# Fitting a nanobody to the TnpV protein of Christensenella

The starting design was a 114-residue nanobody set against a mostly helical surface of its target, the TnpV protein of Christensenella. All structures and outcomes described here were predicted by computation, and none was verified by measurement.

Target sequence: MIELNYLEEADGTMKPLLEVKETILPLTKYGLMRKKFLKEQMSAVYLSLQVTDSLYEHCREVETRAQDMKERVKKDLRALSKPPETEDFMEMVAYQNGIDHQAEEMVLKEIVYSKEIPTITMKKE

Starting design: QVQLVETGGGLVQPGGSLRLSCTASGFTEGIVRYTWYRQAPGKQRELVAVIFVIAGYTNYTDSVRGRFTISRDNTKNMVYLQMNSLKPEDTAVYYCNVDRDDSWGQGTQVTVSS

Folding the sequences together gives this model.
Amino acid sequence: MIELNYLEEADGTMKPLLEVKETILPLTKYGLMRKKFLKEQMSAVYLSLQVTDSLYEHCREVETRAQDMKERVKKDLRALSKPPETEDFMEMVAYQNGIDHQAEEMVLKEIVYSKEIPTITMKKE
Amino acid sequence: QVQLVETGGGLVQPGGSLRLSCTASGFTEGIVRYTWYRQAPGKQRELVAVIFVIAGYTNYTDSVRGRFTISRDNTKNMVYLQMNSLKPEDTAVYYCNVDRDDSWGQGTQVTVSS
Repeated sequence: MIELNYLEEADGTMKPLLEVKETILPLTKYGLMRKKFLKEQMSAVYLSLQVTDSLYEHCREVETRAQDMKERVKKDLRALSKPPETEDFMEMVAYQNGIDHQAEEMVLKEIVYSKEIPTITMKKE
Repeated sequence: QVQLVETGGGLVQPGGSLRLSCTASGFTEGIVRYTWYRQAPGKQRELVAVIFVIAGYTNYTDSVRGRFTISRDNTKNMVYLQMNSLKPEDTAVYYCNVDRDDSWGQGTQVTVSS
């Protein structure tokens, strides 16, 4: 069981106080894809991260970096390919879905499925 | 510390050509994409071209499409912008950039004038 404690911020909001080593949030889409990719395509790296207890932190870093870069790429793509001048809701949805799909494709190739050997600060104790 | 150095600018007549170069150094992780921006006096900086490192995808703003070509040298961490059929409205300081939007070089001046 995780017991949540709270810390009051200066503006009066309550913020949970997490214990050391209580970063157990589940990996999301890109983090899970990275984990699977390492296990299947870079098994020596996967094992190395596992035995050094760094696998979760690596996949978490990758998913954060991929999501951040996806938003930057979407901005680039919109700057280079302006949305249609339309009142047709479905045409605008198709444009935005196209931008999202292309940006995801780029971050998958560039970040999530990168074969670059991770540089990891593995200092734990 | 990431460092970006742009070169290749100059004064050229309309219809002429220039090739800009950008050397990126001091980065510790893989670059995802290179971009070229330009800024004319009194105007906002605008994205001109992008190239993705692994995917190889390129794209351009409409005003330069068909005239400018972005490319890179995989072995040297260099990116280029070949500018052909130059027009007076291409006059600007040109900057390259990488994945970090807060790291800029001094840029290189391109002036297209008769």

Residues are numbered sequentially along each chain, without an antibody scheme.

The binder used all three recognition loops. In CDR1, the Gly30 backbone hydrogen-bonded to target Arg65, Val32 lay against target Met69, Glu110 and Ile111, and Arg33 formed a salt bridge with target Asp76. In CDR2, Phe52 rested on target Val73, Met106 and Glu110, and the backbones of Val53, Ile54 and Ala55 bonded to that same glutamate. Binder Tyr57 met target Gln102 and Met106, while Val50, Asn59 and framework Leu47 gathered around target Leu80. In CDR3, Asp99 touched target Met69, and Asp101 paired with target Arg72.

Each trial altered the working design, the best found up to that point.

## Trial 1: I54P and Y57M

The variant with I54P and Y57M was predicted to bind less tightly than the starting design. Proline, lacking an amide hydrogen, lost the backbone bond to target Glu110, as did neighbouring binder Val53. Methionine gave up the tyrosine's hydrogen bond to target Gln102. Either change could have been responsible.

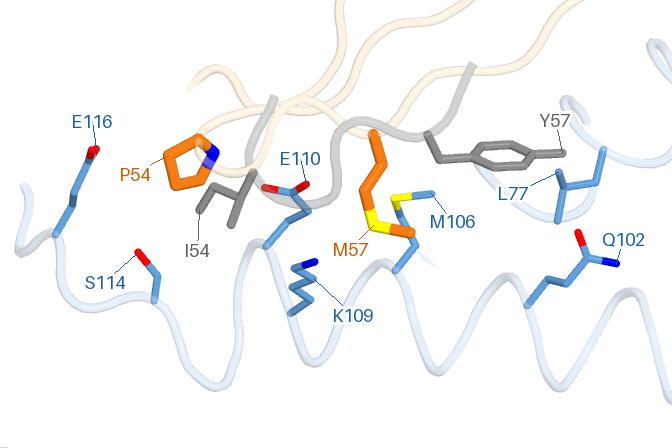
I54P and Y57M near target Gln102, Met106 and Glu110, with old side chains gray, new ones orange and target residues blue. The close-ups each come from a single predicted structure, whose polar contacts are dashed; the text counts only contacts that most of the models share.

## Trial 2: G30N and V32I

Under G30N and V32I, modelled binding was worse. Binder position 30 exchanged its backbone bond to target Arg65 for a hydrogen bond to target Glu116, and Ile32, although larger than valine, lost contact with target Met69. The gain apparently did not cover the losses.

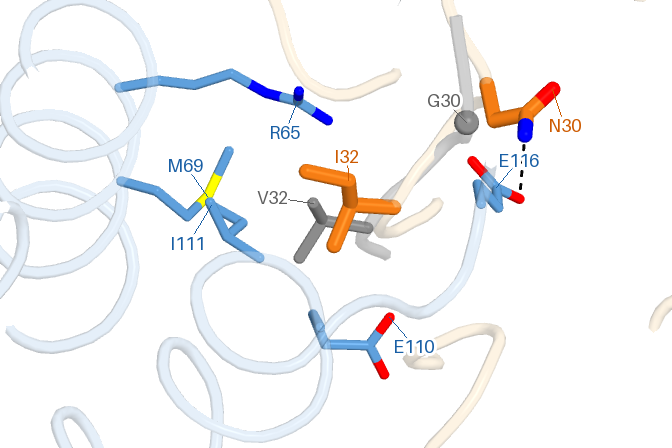
G30N and V32I with target Arg65, Met69 and Glu116.

## Trial 3: F52I

F52I was expected to weaken binding. Isoleucine retained contact with target Glu110 but no longer reached Val73 or Met106, suggesting that a short, branched side chain could not span the surface covered by the ring.

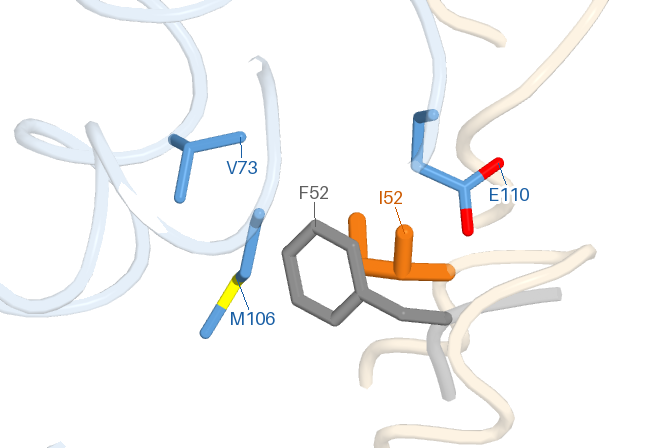
F52I with target Val73, Met106 and Glu110.

## Trial 4: G30R and V32H

Checked computationally, G30R with V32H looked like a large downgrade. Arg30 formed a salt bridge with target Glu116, and His32 hydrogen-bonded to target Arg65 and Glu110. However, the backbone bond to target Arg65, the valine's packing against target Met69 and the Asp101 bridge to target Arg72 disappeared. Polar groups must shed water to pair, and these may not have repaid that cost.

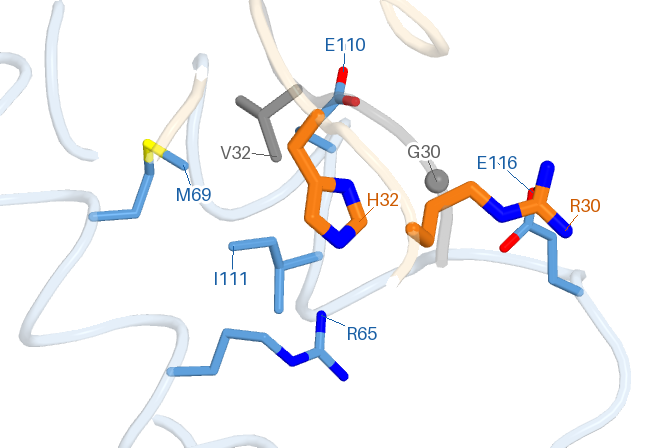
G30R and V32H with target Arg65, Glu110 and Glu116.

## Trial 5: R33N and F52L

The variant carrying R33N and F52L was predicted to bind far less tightly. The changes removed the charge facing target Asp76 and the ring lying on target Val73 and Met106. The binder could not be placed reliably, so its new contacts were unknown.

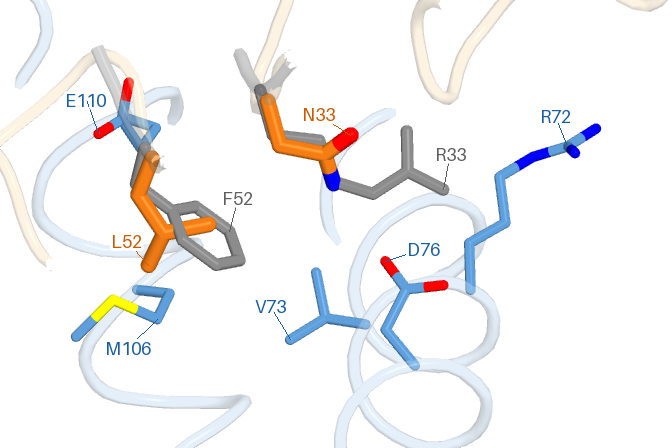
R33N and F52L, laid onto the earlier design's pose, near target Val73, Asp76 and Met106.

## Trial 6: R100N

Under R100N, computed binding was better, and this variant became the working design. Arg100, in CDR3, had made no lasting contact, and asparagine only grazed target Arg72. So faint a contact explained little; the benefit more plausibly came from removing a positive charge near the target's arginine.

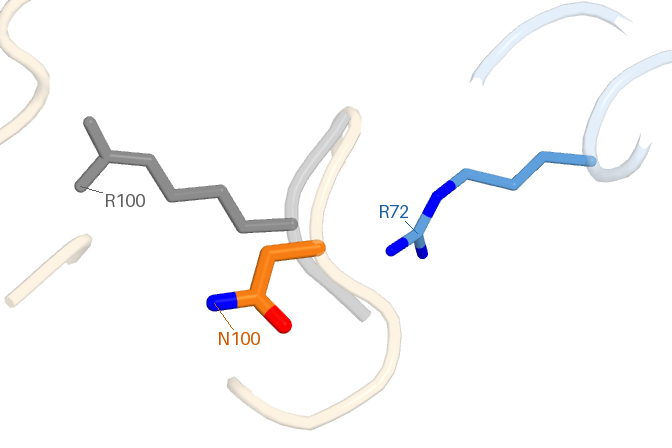
R100N beside target Arg72.

## Trial 7: F52Q

F52Q was expected to weaken binding greatly. A flexible, polar amide replaced the ring that had covered target Val73, Met106 and Glu110, and no dependable arrangement of the complex emerged. Lost hydrophobic packing was a likely cause.

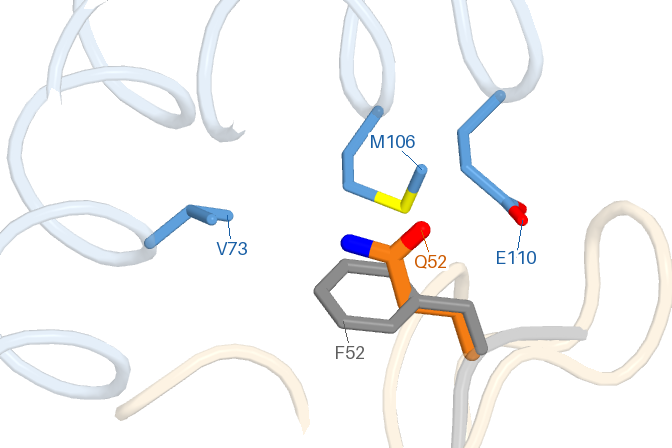
F52Q, superimposed on the earlier design's pose, with target Val73, Met106 and Glu110.

## Trial 8: N59Y

In the model, N59Y looked like a downgrade. Asparagine had touched target Leu80, whereas tyrosine lay against target Leu77. Binder Leu47 also lost contact with target Ala79, and Tyr57 its bond to target Gln102, suggesting that the bulky ring disturbed its neighbours.

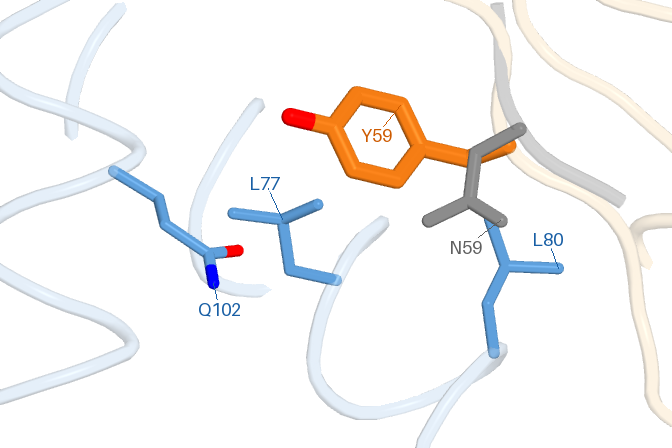
N59Y with target Leu77, Leu80 and Gln102.

## Trial 9: V32I and D99S

The variant with V32I and D99S was predicted to bind far less tightly than the working design. Both original residues had touched target Met69, and the Asp99 backbone had bonded to target Arg72. The variant's placement was too uncertain for contacts to explain the decline.

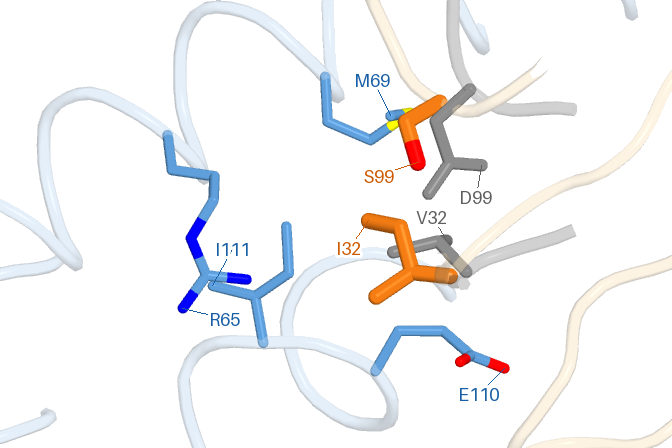
V32I and D99S with target Met69, Glu110 and Ile111.

## Trial 10: R33Y and A55S

Under R33Y and A55S, predicted binding was better, and both joined R100N in the working design. Arginine had offered a salt bridge to target Asp76. Tyrosine hydrogen-bonded to that aspartate and to the backbone of target Arg72, while lying against target Met69, Val73 and Asp76. A ring tipped with a hydroxyl seemed well suited to this partly hydrophobic, partly polar helix face.

Ser55 kept alanine's backbone bond to target Glu110, added a side-chain bond to it, and touched target Lys109 in place of Met106. Elsewhere, binder Tyr37 and Asn100 engaged target Asp76, while binder Glu29 lost a salt bridge to target Arg65. The credit could not be divided between the changes.

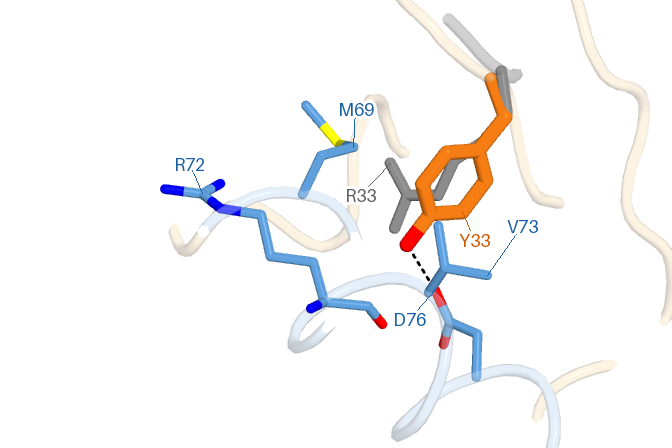
R33Y with target Met69, Arg72, Val73 and Asp76.

## Trial 11: V32S

V32S was expected to weaken binding. Serine still touched target Met69 and Glu110 but lost Ile111, probably for want of valine's methyl groups. The Gly30 backbone bond to target Arg65 and the Ser55 side-chain bond to target Glu110 also disappeared.

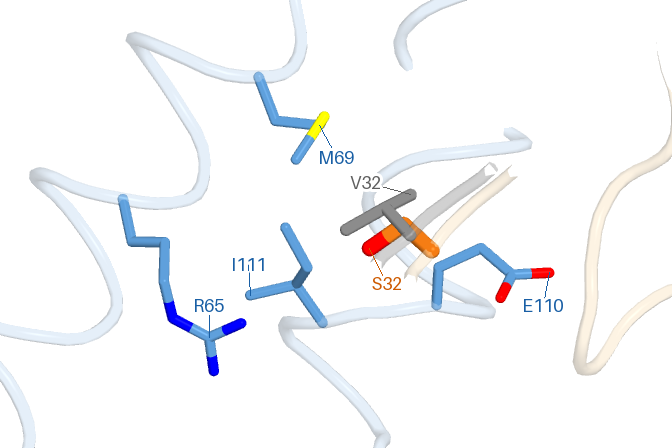
V32S with target Met69, Glu110 and Ile111.

## Trial 12: E29F and I54K

Assessed computationally, E29F with I54K looked like a step down. Glu29 had hydrogen-bonded to the backbone of target Thr119, whereas phenylalanine merely brushed target Arg65. Lys54 preserved the contacts with target Glu110 and added a salt bridge to target Glu116, which was evidently too little to make the pair favorable.

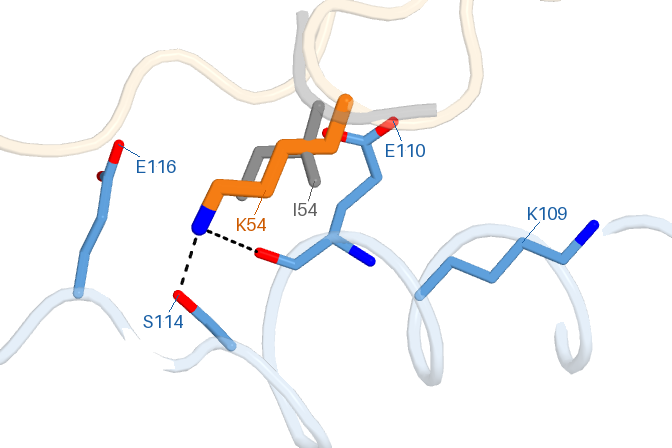
I54K with target Glu110 and Glu116.

## Trial 13: I54W

The I54W variant was predicted to bind less tightly than the working design. Tryptophan retained isoleucine's backbone bond and packing with target Glu110 and also reached target Glu116. With nothing lost, the contacts did not explain the result.

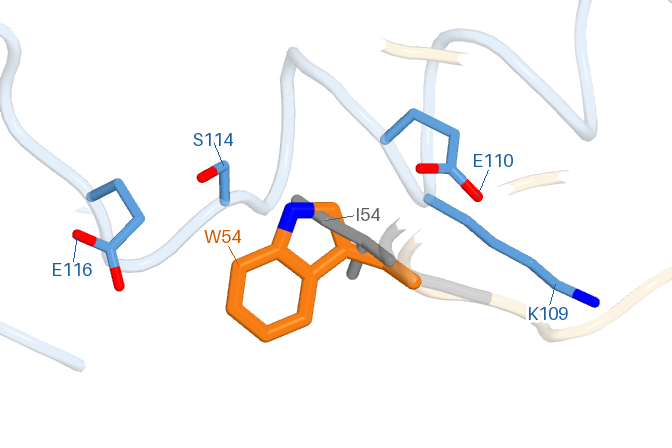
I54W with target Glu110 and Glu116.

## Trial 14: V32Y

Under V32Y, modelled binding was worse. Tyrosine kept all of valine's partners and added packing and a hydrogen bond with target Arg65, but binder Gly30 lost its backbone bond to that arginine. The new interaction may have displaced a more useful one.

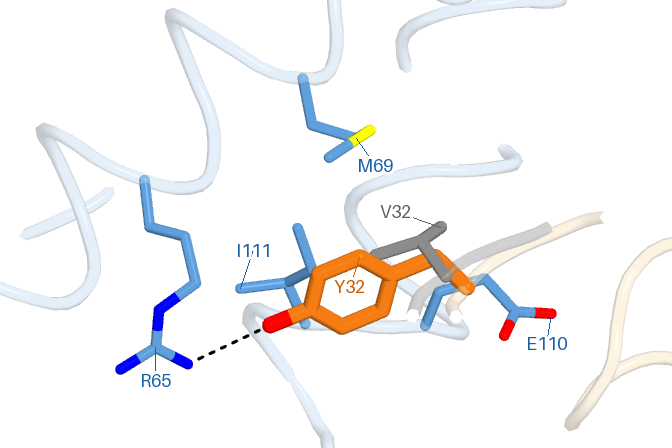
V32Y with target Arg65, Met69, Glu110 and Ile111.

## Trial 15: S55N

S55N was expected to weaken binding sharply. Serine had touched target Lys109 and held Glu110 through both backbone and hydroxyl. Asparagine lost these interactions and only skimmed target Glu105 and Met106. Since alanine had also supported the backbone bond, small size probably mattered here.

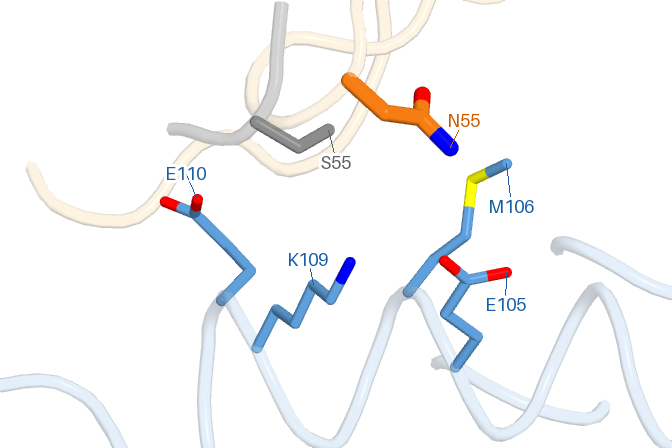
S55N with target Glu105, Met106, Lys109 and Glu110.

## Trial 16: F52L

Modelled on its own, F52L looked like a large downgrade. Leucine maintained contact with target Met106 and Glu110 but lost Val73. Hydrophobic character alone seemed insufficient without phenylalanine's reach and flat face.

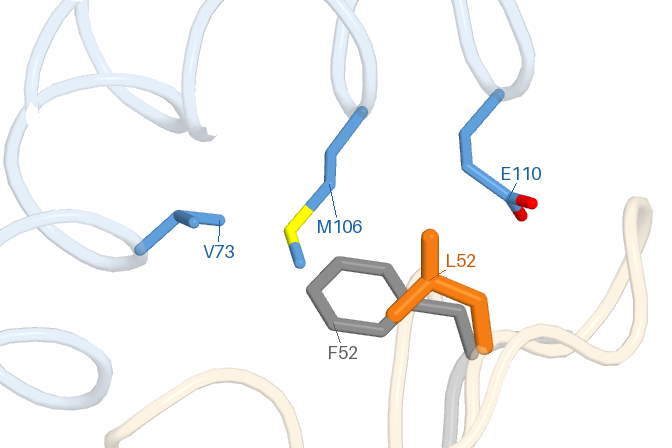
F52L with target Val73, Met106 and Glu110.

## Trial 17: G30N and V32R

The variant with G30N and V32R was predicted to bind less tightly. Binder position 30 traded its backbone bond to target Arg65 for contact with target Pro118. Arg32 gained a salt bridge to target Glu116 and a bond to the backbone of target Glu110, but it left target Ile111 and brought a positive charge close to target Arg65. Repulsion and lost packing may have outweighed the new bonds.

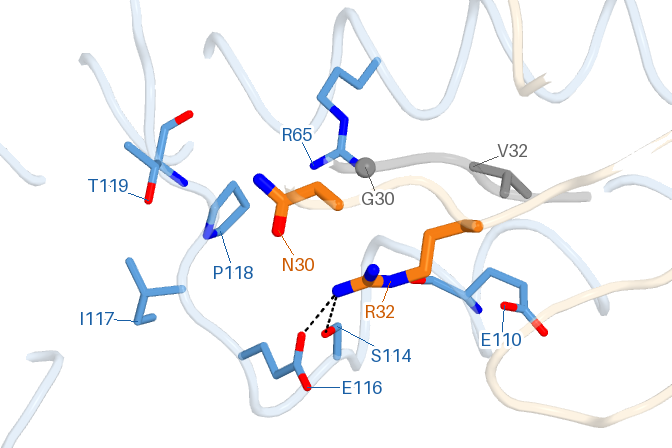
G30N and V32R with target Arg65, Glu110, Glu116 and Pro118.

## Trial 18: F52Q

Under F52Q, now made alongside Tyr33 and Ser55, computed binding was far worse. Of the ring's partners, glutamine kept only target Met106. Binder Val50 also parted from target Leu80, and Tyr57 from target Gln102 and Met106, suggesting that phenylalanine had helped to seat the surrounding loop.

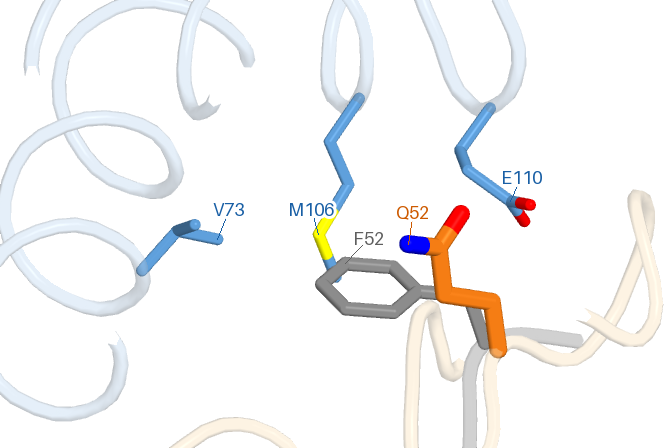
F52Q with target Val73, Met106 and Glu110.

## Trial 19: G30L and Y33P

In the model, G30L with Y33P looked like a severe downgrade. Gly30 had bonded to target Arg65, and Tyr33 had stretched from target Met69 to Asp76. No trustworthy complex was obtained for the variant. Besides removing the ring, the changes may have distorted CDR1, since both restrict the backbone.

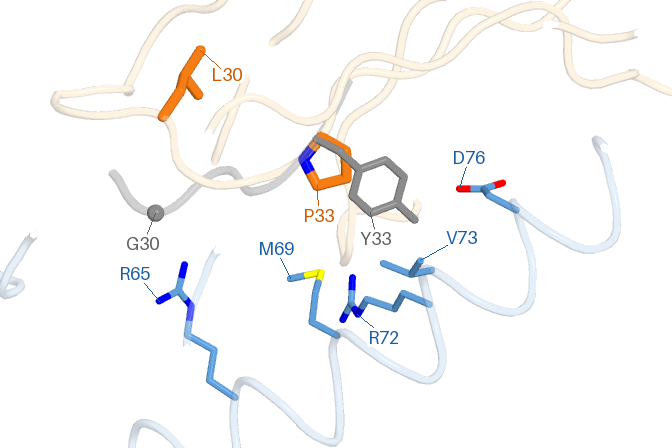
G30L and Y33P, laid onto the earlier design's pose, near target Arg65, Met69 and Asp76.

## The final design

The best design overall came from trial 10 and carried R33Y, A55S and R100N. It was predicted to bind far better than the starting design, and its interface was modelled with confidence.

Final design: QVQLVETGGGLVQPGGSLRLSCTASGFTEGIVYYTWYRQAPGKQRELVAVIFVISGYTNYTDSVRGRFTISRDNTKNMVYLQMNSLKPEDTAVYYCNVDNDDSWGQGTQVTVSS

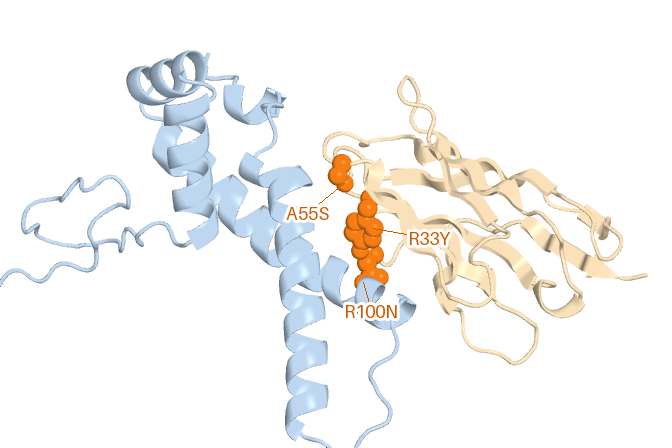
The whole final complex, with the target pale blue, the binder pale orange and side chains that differ from the start as orange spheres.

## What the target wanted from a binder

The predictions favored two aromatic side chains on the patch formed by target Met69, Val73 and Met106. Phenylalanine at binder position 52 was the clearest preference, since isoleucine, leucine and glutamine all fell short. Tyrosine at binder position 33 combined packing with hydrogen bonds, although its benefit was seen only together with Ser55.

Around target Glu110, the predictions favored intact backbone bonds from binder positions 54 and 55, with isoleucine at the first and a small residue such as serine at the second. In CDR1 they preferred compact, hydrophobic Val32 and a preserved Gly30 backbone bond to target Arg65, though glycine was never changed alone. Near target Arg72, neutral asparagine served better than arginine at binder position 100. Binder Leu47, Val50 and Asn59 completed the interface at target Leu80, as did Tyr57 at target Gln102 and Met106.

The changes to avoid, on these predictions, were removing the ring at binder position 52, adding bulk at positions 32, 54, 55 or 59, and placing positive charge near the target's Arg65 or Arg72. Every variant that gained a contact with target Glu116 fared worse, even those forming a salt bridge. New contacts appeared to be worth little when they came at the expense of established packing and backbone hydrogen bonds.